# Substitutions in a nanobody directed against a YdcF family protein

The target was a YdcF family protein from Lachnospiraceae, and the binder was a nanobody (VHH).

Target sequence: MSRQPKKNLDYLVVLGAQVKGTRPSLSLWYRIDRARAYLEQNPETKAVLSGGKGPDEGISEAQCMYEELRKMGISGARLILEEKSASTSENLEFTFELLKERHESHTKNLCLGMVTSNFHVFRSVAIARKKTDCHIYPIPAKSKGFLLPNYLLREFLGVVKDKMVGNL

Starting nanobody: QVQLVESGGGLVQAGGSLRLSCAASGIDVEFVFMAWYRQDPGKQRALVARIYIFGFTLYDDSVKGRFTISRDNAKNTVHLQMNSLKPEDTAVYYCNANDLDTGEDYWGQGTQVTVSS

The site was mostly helical, comprising target residues L26, W29, D33, R36, E40, E68, K71 and M72, with R23 and G73 in loops. Numbering runs sequentially along each chain, not by an antibody scheme. All structures and binding outcomes described here were computed, not measured.

In the starting model, the nanobody's F33 (CDR1) lay against target W29. In CDR2, Y52 contacted target W29 and M72, F54 contacted both of these and D33, and F56 rested on target R36 and M72. D101 (CDR3) formed a salt bridge with target K20. Each mutant was compared with its parent, the best design at that point.

## F33→M/F54→H

The complex with the F33→M/F54→H mutant was predicted to be far looser than with the parent. The mutant could not be placed reliably on the target, so its contacts were unknown. Both phenylalanines had lain against target W29, and losing these rings may have undermined that hydrophobic contact. The starting design remained the parent.

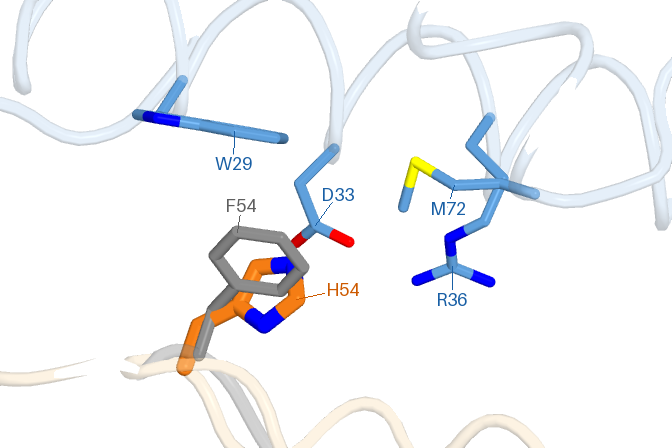
F54→H, overlaid on the parent's pose, with the old side chain in gray, the new one in orange and target W29, D33, R36 and M72 in blue. These views use one predicted model apiece and draw its polar contacts as dashes; the text goes by what most predictions agree on, which may be fewer bonds.

## V29→S/I53→M

Predicted engagement of the target by the V29→S/I53→M mutant intensified. Binder position 29 (CDR1) made no lasting contact as either residue. In CDR2, I53 had only grazed target L26, whereas M53 settled against it. The binder also gained contacts from V32 to target W29 and from L58 to target M72, while F33 left W29. The longer, flexible methionine plausibly reached a nonpolar surface that isoleucine could not cover, although the substitutions were not tested separately. Both were carried forward.

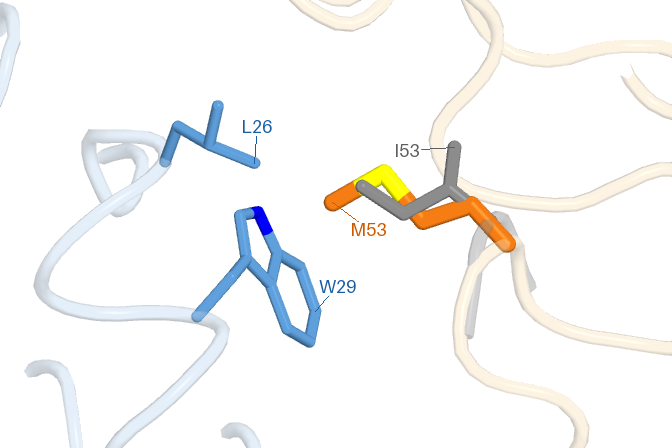
I53→M beside target L26 and W29.

## Y52→W/F56→Y

Introducing Y52→W/F56→Y lowered the binder's predicted affinity. W52 kept the contact with target M72 but lost W29. Y56 still lay against target R36 and M72, added contact with E40, and hydrogen-bonded to E40 and the M72 backbone. However, binder M53 and L58 lost their hold on target L26 and M72, respectively. The new hydrogen bonds apparently did not repay the lost nonpolar contacts, and the parent was kept.

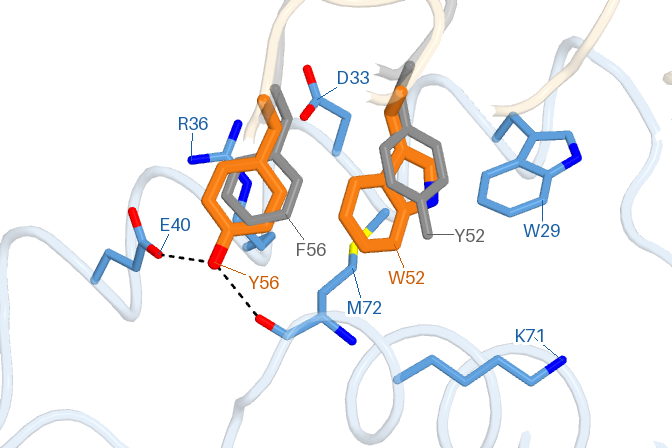
F56→Y and Y52→W with target W29, D33, R36, E40, K71 and M72.

## E30→Y/F54→M

The computed effect of E30→Y/F54→M on binding was negative. In CDR1, E30 had formed a salt bridge with target K144, and the tyrosine found no stable partner. M54 kept target D33 but exchanged W29 and M72 for the target's Y30. A flexible chain may have matched the flat indole of W29 less well than a ring did, though the lost salt bridge could also have contributed. Neither substitution was retained.

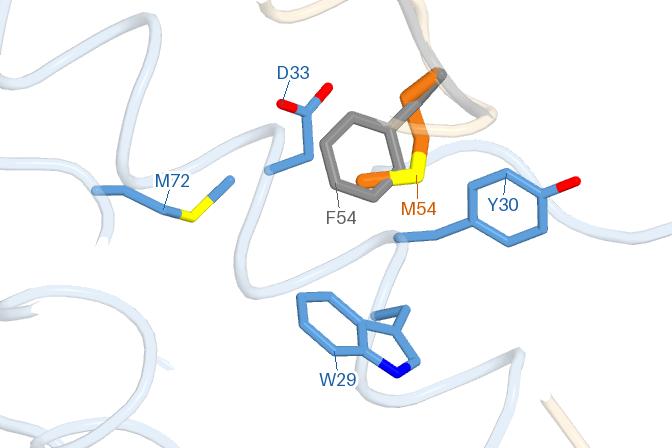
F54→M with target W29, Y30, D33 and M72.

## E30→R/L58→F

The complex with the binder bearing E30→R/L58→F was predicted to be tighter than with the parent. In CDR2, F58 lay against target M72 as leucine had, and aromatic rings often associate favorably with methionine. R30 replaced the salt bridge to target K144 with a nearby like charge, which would ordinarily be a cost. A better fit at position 58 may have outweighed this, but the contacts alone did not explain the gain. This mutant became the parent.

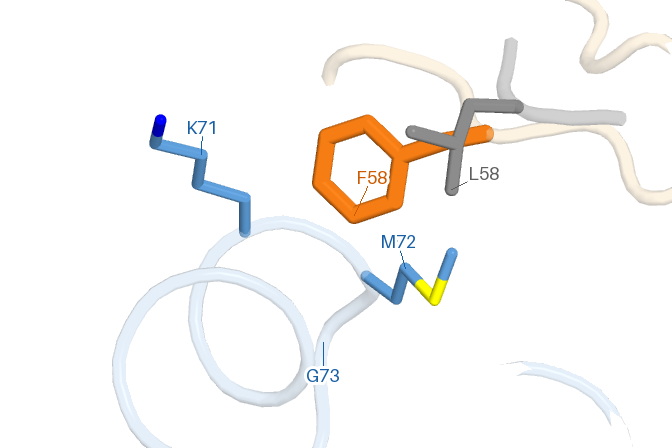
L58→F beside target K71, M72 and G73.

## F56→W/D101→E

Modelled engagement by the F56→W/D101→E mutant waned sharply. F56 had rested on target R36, E40 and M72. The tryptophan kept R36 and M72 and hydrogen-bonded to E40, but binder F58 lost M72, perhaps crowded out by the larger ring. In CDR3, E101 traded a backbone hydrogen bond with target R23 for a salt bridge with K20. The parent was retained.

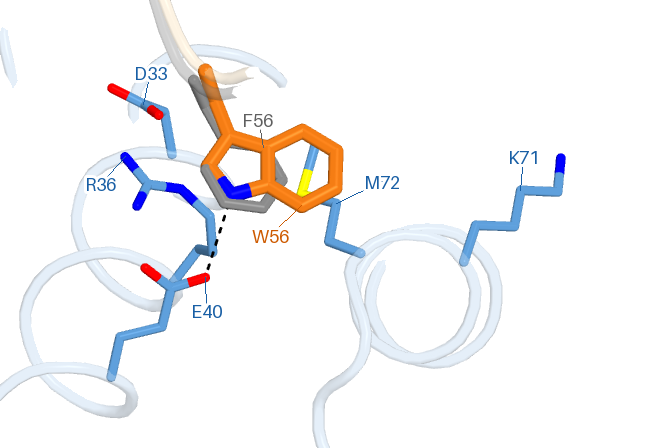
F56→W with target D33, R36, E40, K71 and M72.

## Y52→A/T102→V

Introducing Y52→A/T102→V reduced the expected affinity. A52 still touched target W29 but no longer reached M72, and in CDR3, V102 brushed target K20 where threonine had brushed R23. The pose shifted: binder V32 and F54 left target W29 as F33 met it, R30 moved away from target K144, and F31 met target L26 and K144. Removing the tyrosine ring may have deprived CDR2 of a support. The mutant was set aside.

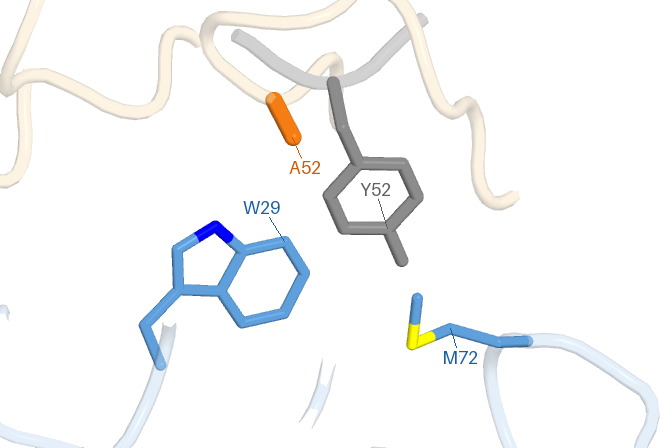
Y52→A beside target W29 and M72.

## F56→H/G103→T

The predicted effect of F56→H/G103→T was strongly negative. H56 stayed against target R36 and M72 and formed hydrogen bonds with R36, E40 and the M72 backbone. In CDR3, T103 leaned on target R23, which glycine had scarcely reached, while binder D101 lost its backbone hydrogen bond to that residue. Polar groups must shed water to enter an interface, so the new bonds may have brought little net benefit. The parent was unchanged.

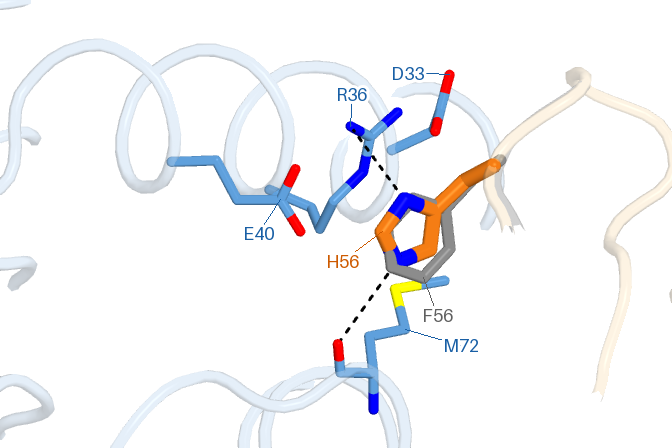
F56→H with target D33, R36, E40 and M72.

## F56→L/D101→G

The complex with the F56→L/D101→G mutant was computed to be much looser than with the parent, and no dependable binding mode emerged. The substitutions removed the ring lying on target R36, E40 and M72, and placed a flexible glycine where CDR3 had hydrogen-bonded to target R23. Either could have been responsible, and neither was kept.

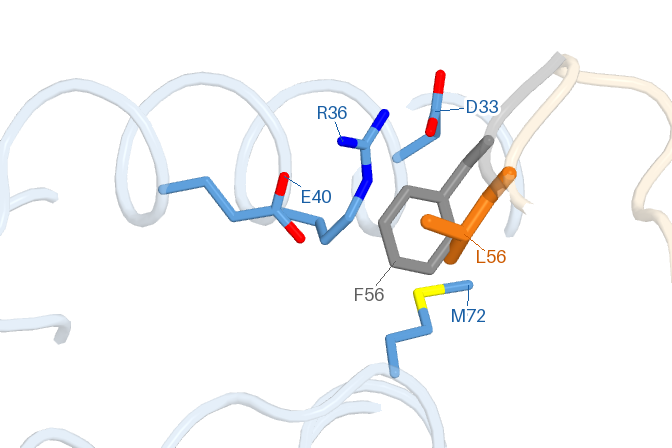
F56→L with target D33, R36, E40 and M72.

## R30→D/L100→Q

Predicted engagement by the R30→D/L100→Q mutant fell steeply. D30 removed the like charge near target K144 but made no persistent contact of its own. In CDR3, Q100 preserved the backbone hydrogen bond with target R23 but lost leucine's contact with L26. A polar amide was probably a poor partner for that nonpolar side chain, although a cost from D30 could not be excluded. The parent stood.

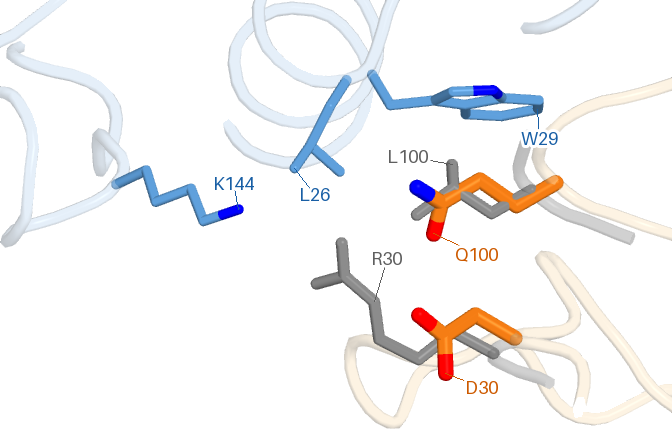
L100→Q and R30→D with target L26, W29 and K144.

## F56→N/L100→R

Introducing F56→N/L100→R greatly lowered the predicted affinity, and the mutant's position on the target was uncertain. Asparagine replaced the ring on target R36, E40 and M72, while arginine put a positive charge where leucine had met target L26 and R23. Making two hydrophobic contact residues polar at once presumably cost too much. The mutant was discarded.

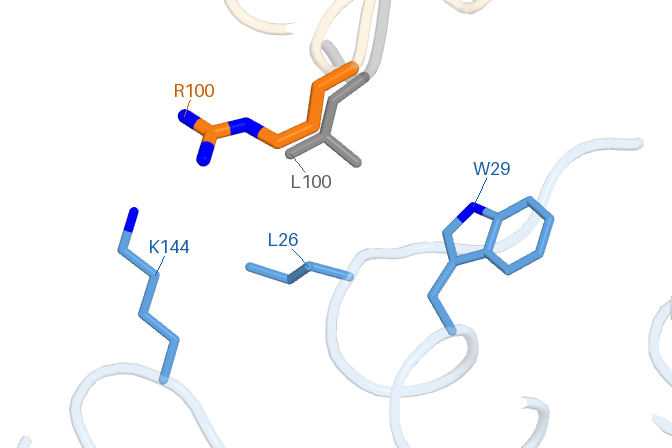
L100→R, overlaid on the parent's pose, with target L26, W29 and K144.

## F54→W/G103→R

The computed effect of F54→W/G103→R was markedly negative. W54 kept phenylalanine's contacts with target W29 and D33 and added a hydrogen bond to D33. R103 spread across target K20, R23 and S25, where glycine had only skimmed R23. The pose moved, bringing binder F33 onto target W29 and binder R50 near the like-charged target K71. Target R23 gained a salt bridge with binder D105 but lost its bond to D101. The bulkier residues may have forced a poorer orientation despite the added contacts, and neither was retained.

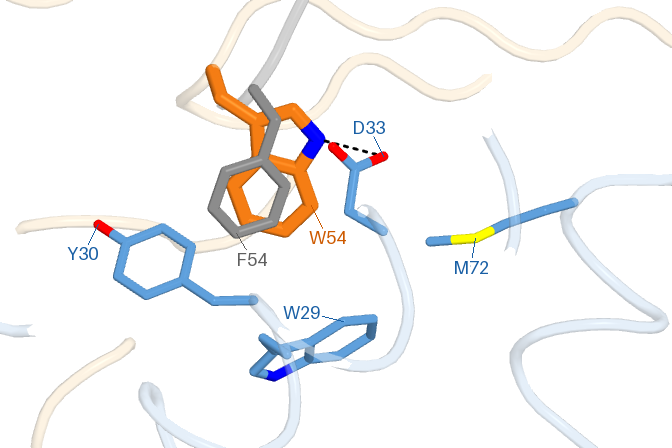
F54→W with target W29, Y30, D33 and M72.

## Y52→W/F56→L

The complex with the binder bearing Y52→W/F56→L was expected to be far looser than with the parent. No trustworthy pose was obtained. Each substitution had already appeared in an unfavorable pair, and together they probably disturbed the fit of CDR2 around target M72, which both original rings had contacted. The parent was kept.

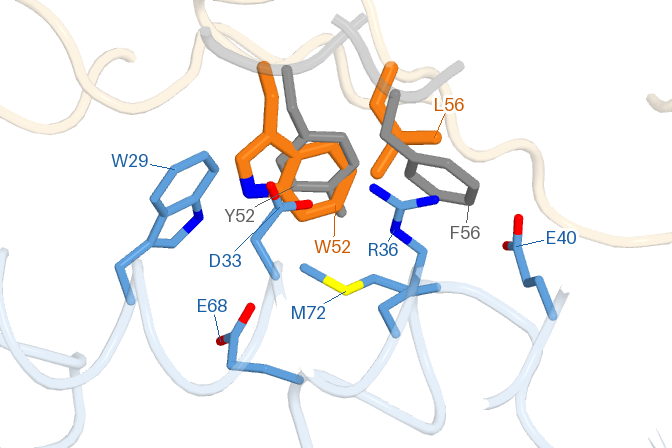
F56→L and Y52→W with target W29, D33, R36, E40, E68 and M72.

## F33→Y/N98→R

Modelled engagement by the F33→Y/N98→R mutant intensified. Binder position 33 had no stable target contact before or after. In CDR3, N98 had also lacked a partner, and R98 came close to the like charge of target K71. These contacts did not account for the improvement. Both substitutions were carried forward.

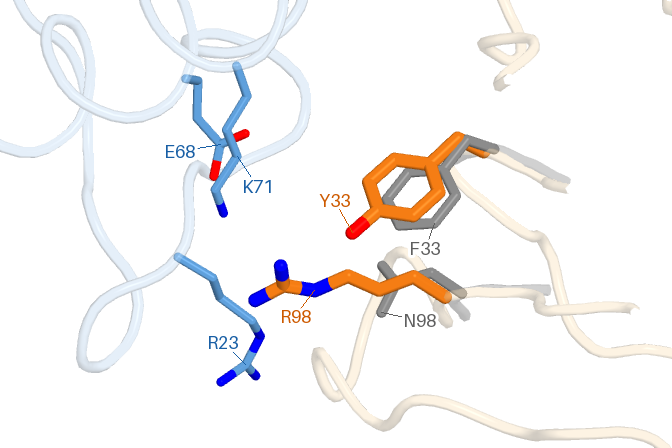
N98→R and F33→Y with target R23, E68 and K71.

## F56→S/F58→G

Introducing F56→S/F58→G severely lowered the predicted affinity and left the binding mode unresolved. Both rings had lain against target M72, with F56 also covering R36 and E40. Serine and glycine were probably too small to replace that surface, and the parent was retained.

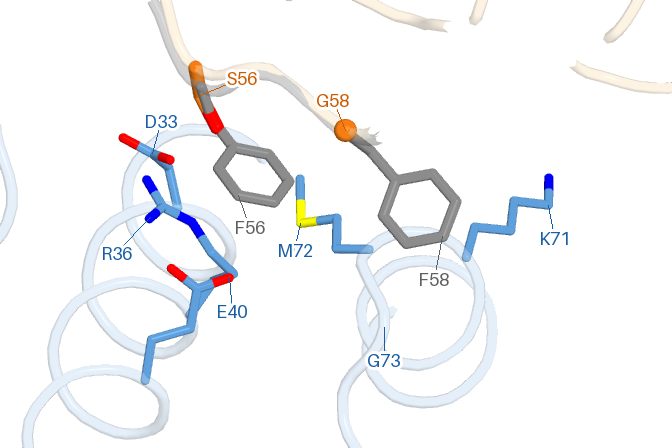
F56→S and F58→G, overlaid on the parent's pose, with target D33, R36, E40, K71, M72 and G73.

## The resulting design and the preferences of the site

The best design carried V29→S/E30→R/F33→Y/I53→M/L58→F/N98→R and was predicted, with a confidently modelled interface, to bind far better than the starting nanobody.

Final sequence: QVQLVESGGGLVQAGGSLRLSCAASGIDSRFVYMAWYRQDPGKQRALVARIYMFGFTFYDDSVKGRFTISRDNAKNTVHLQMNSLKPEDTAVYYCNARDLDTGEDYWGQGTQVTVSS

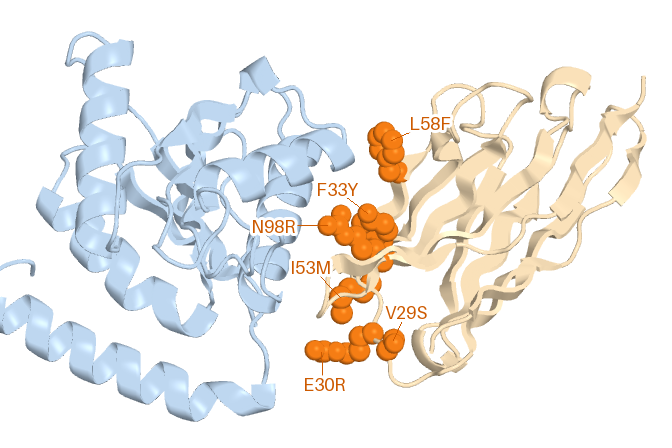
The final complex, with the target in pale blue, the binder in pale orange and the side chains that differ from the start as orange spheres.

The predictions favored a hydrophobic, largely aromatic CDR2. Binder Y52 and F54 each spanned target W29 and M72, with F54 also touching D33 and V32 of CDR1 adding to the cover of W29. Binder F56 lay across target R36, E40 and M72, and F58 also met M72. Target L26 was best served by the nonpolar M53 and L100, while D101 and T102 held CDR3 to target R23 through backbone hydrogen bonds. S29, R30, Y33 and R98 of the binder arrived in favorable pairs, but no contact explained a benefit from them.

Because substitutions always came in pairs, preferences at single positions remained inferences. The most consistent was for phenylalanine at binder position 56, where every mutant bearing Y, W, H, L, N or S fared worse. The predictions likewise favored keeping tyrosine at 52, phenylalanine at 54, leucine at 100, aspartate at 101 and glycine at 103. They disfavored shrinking or enlarging the CDR2 rings, placing polar side chains opposite target L26, and gaining hydrogen bonds or salt bridges at the expense of the existing nonpolar fit.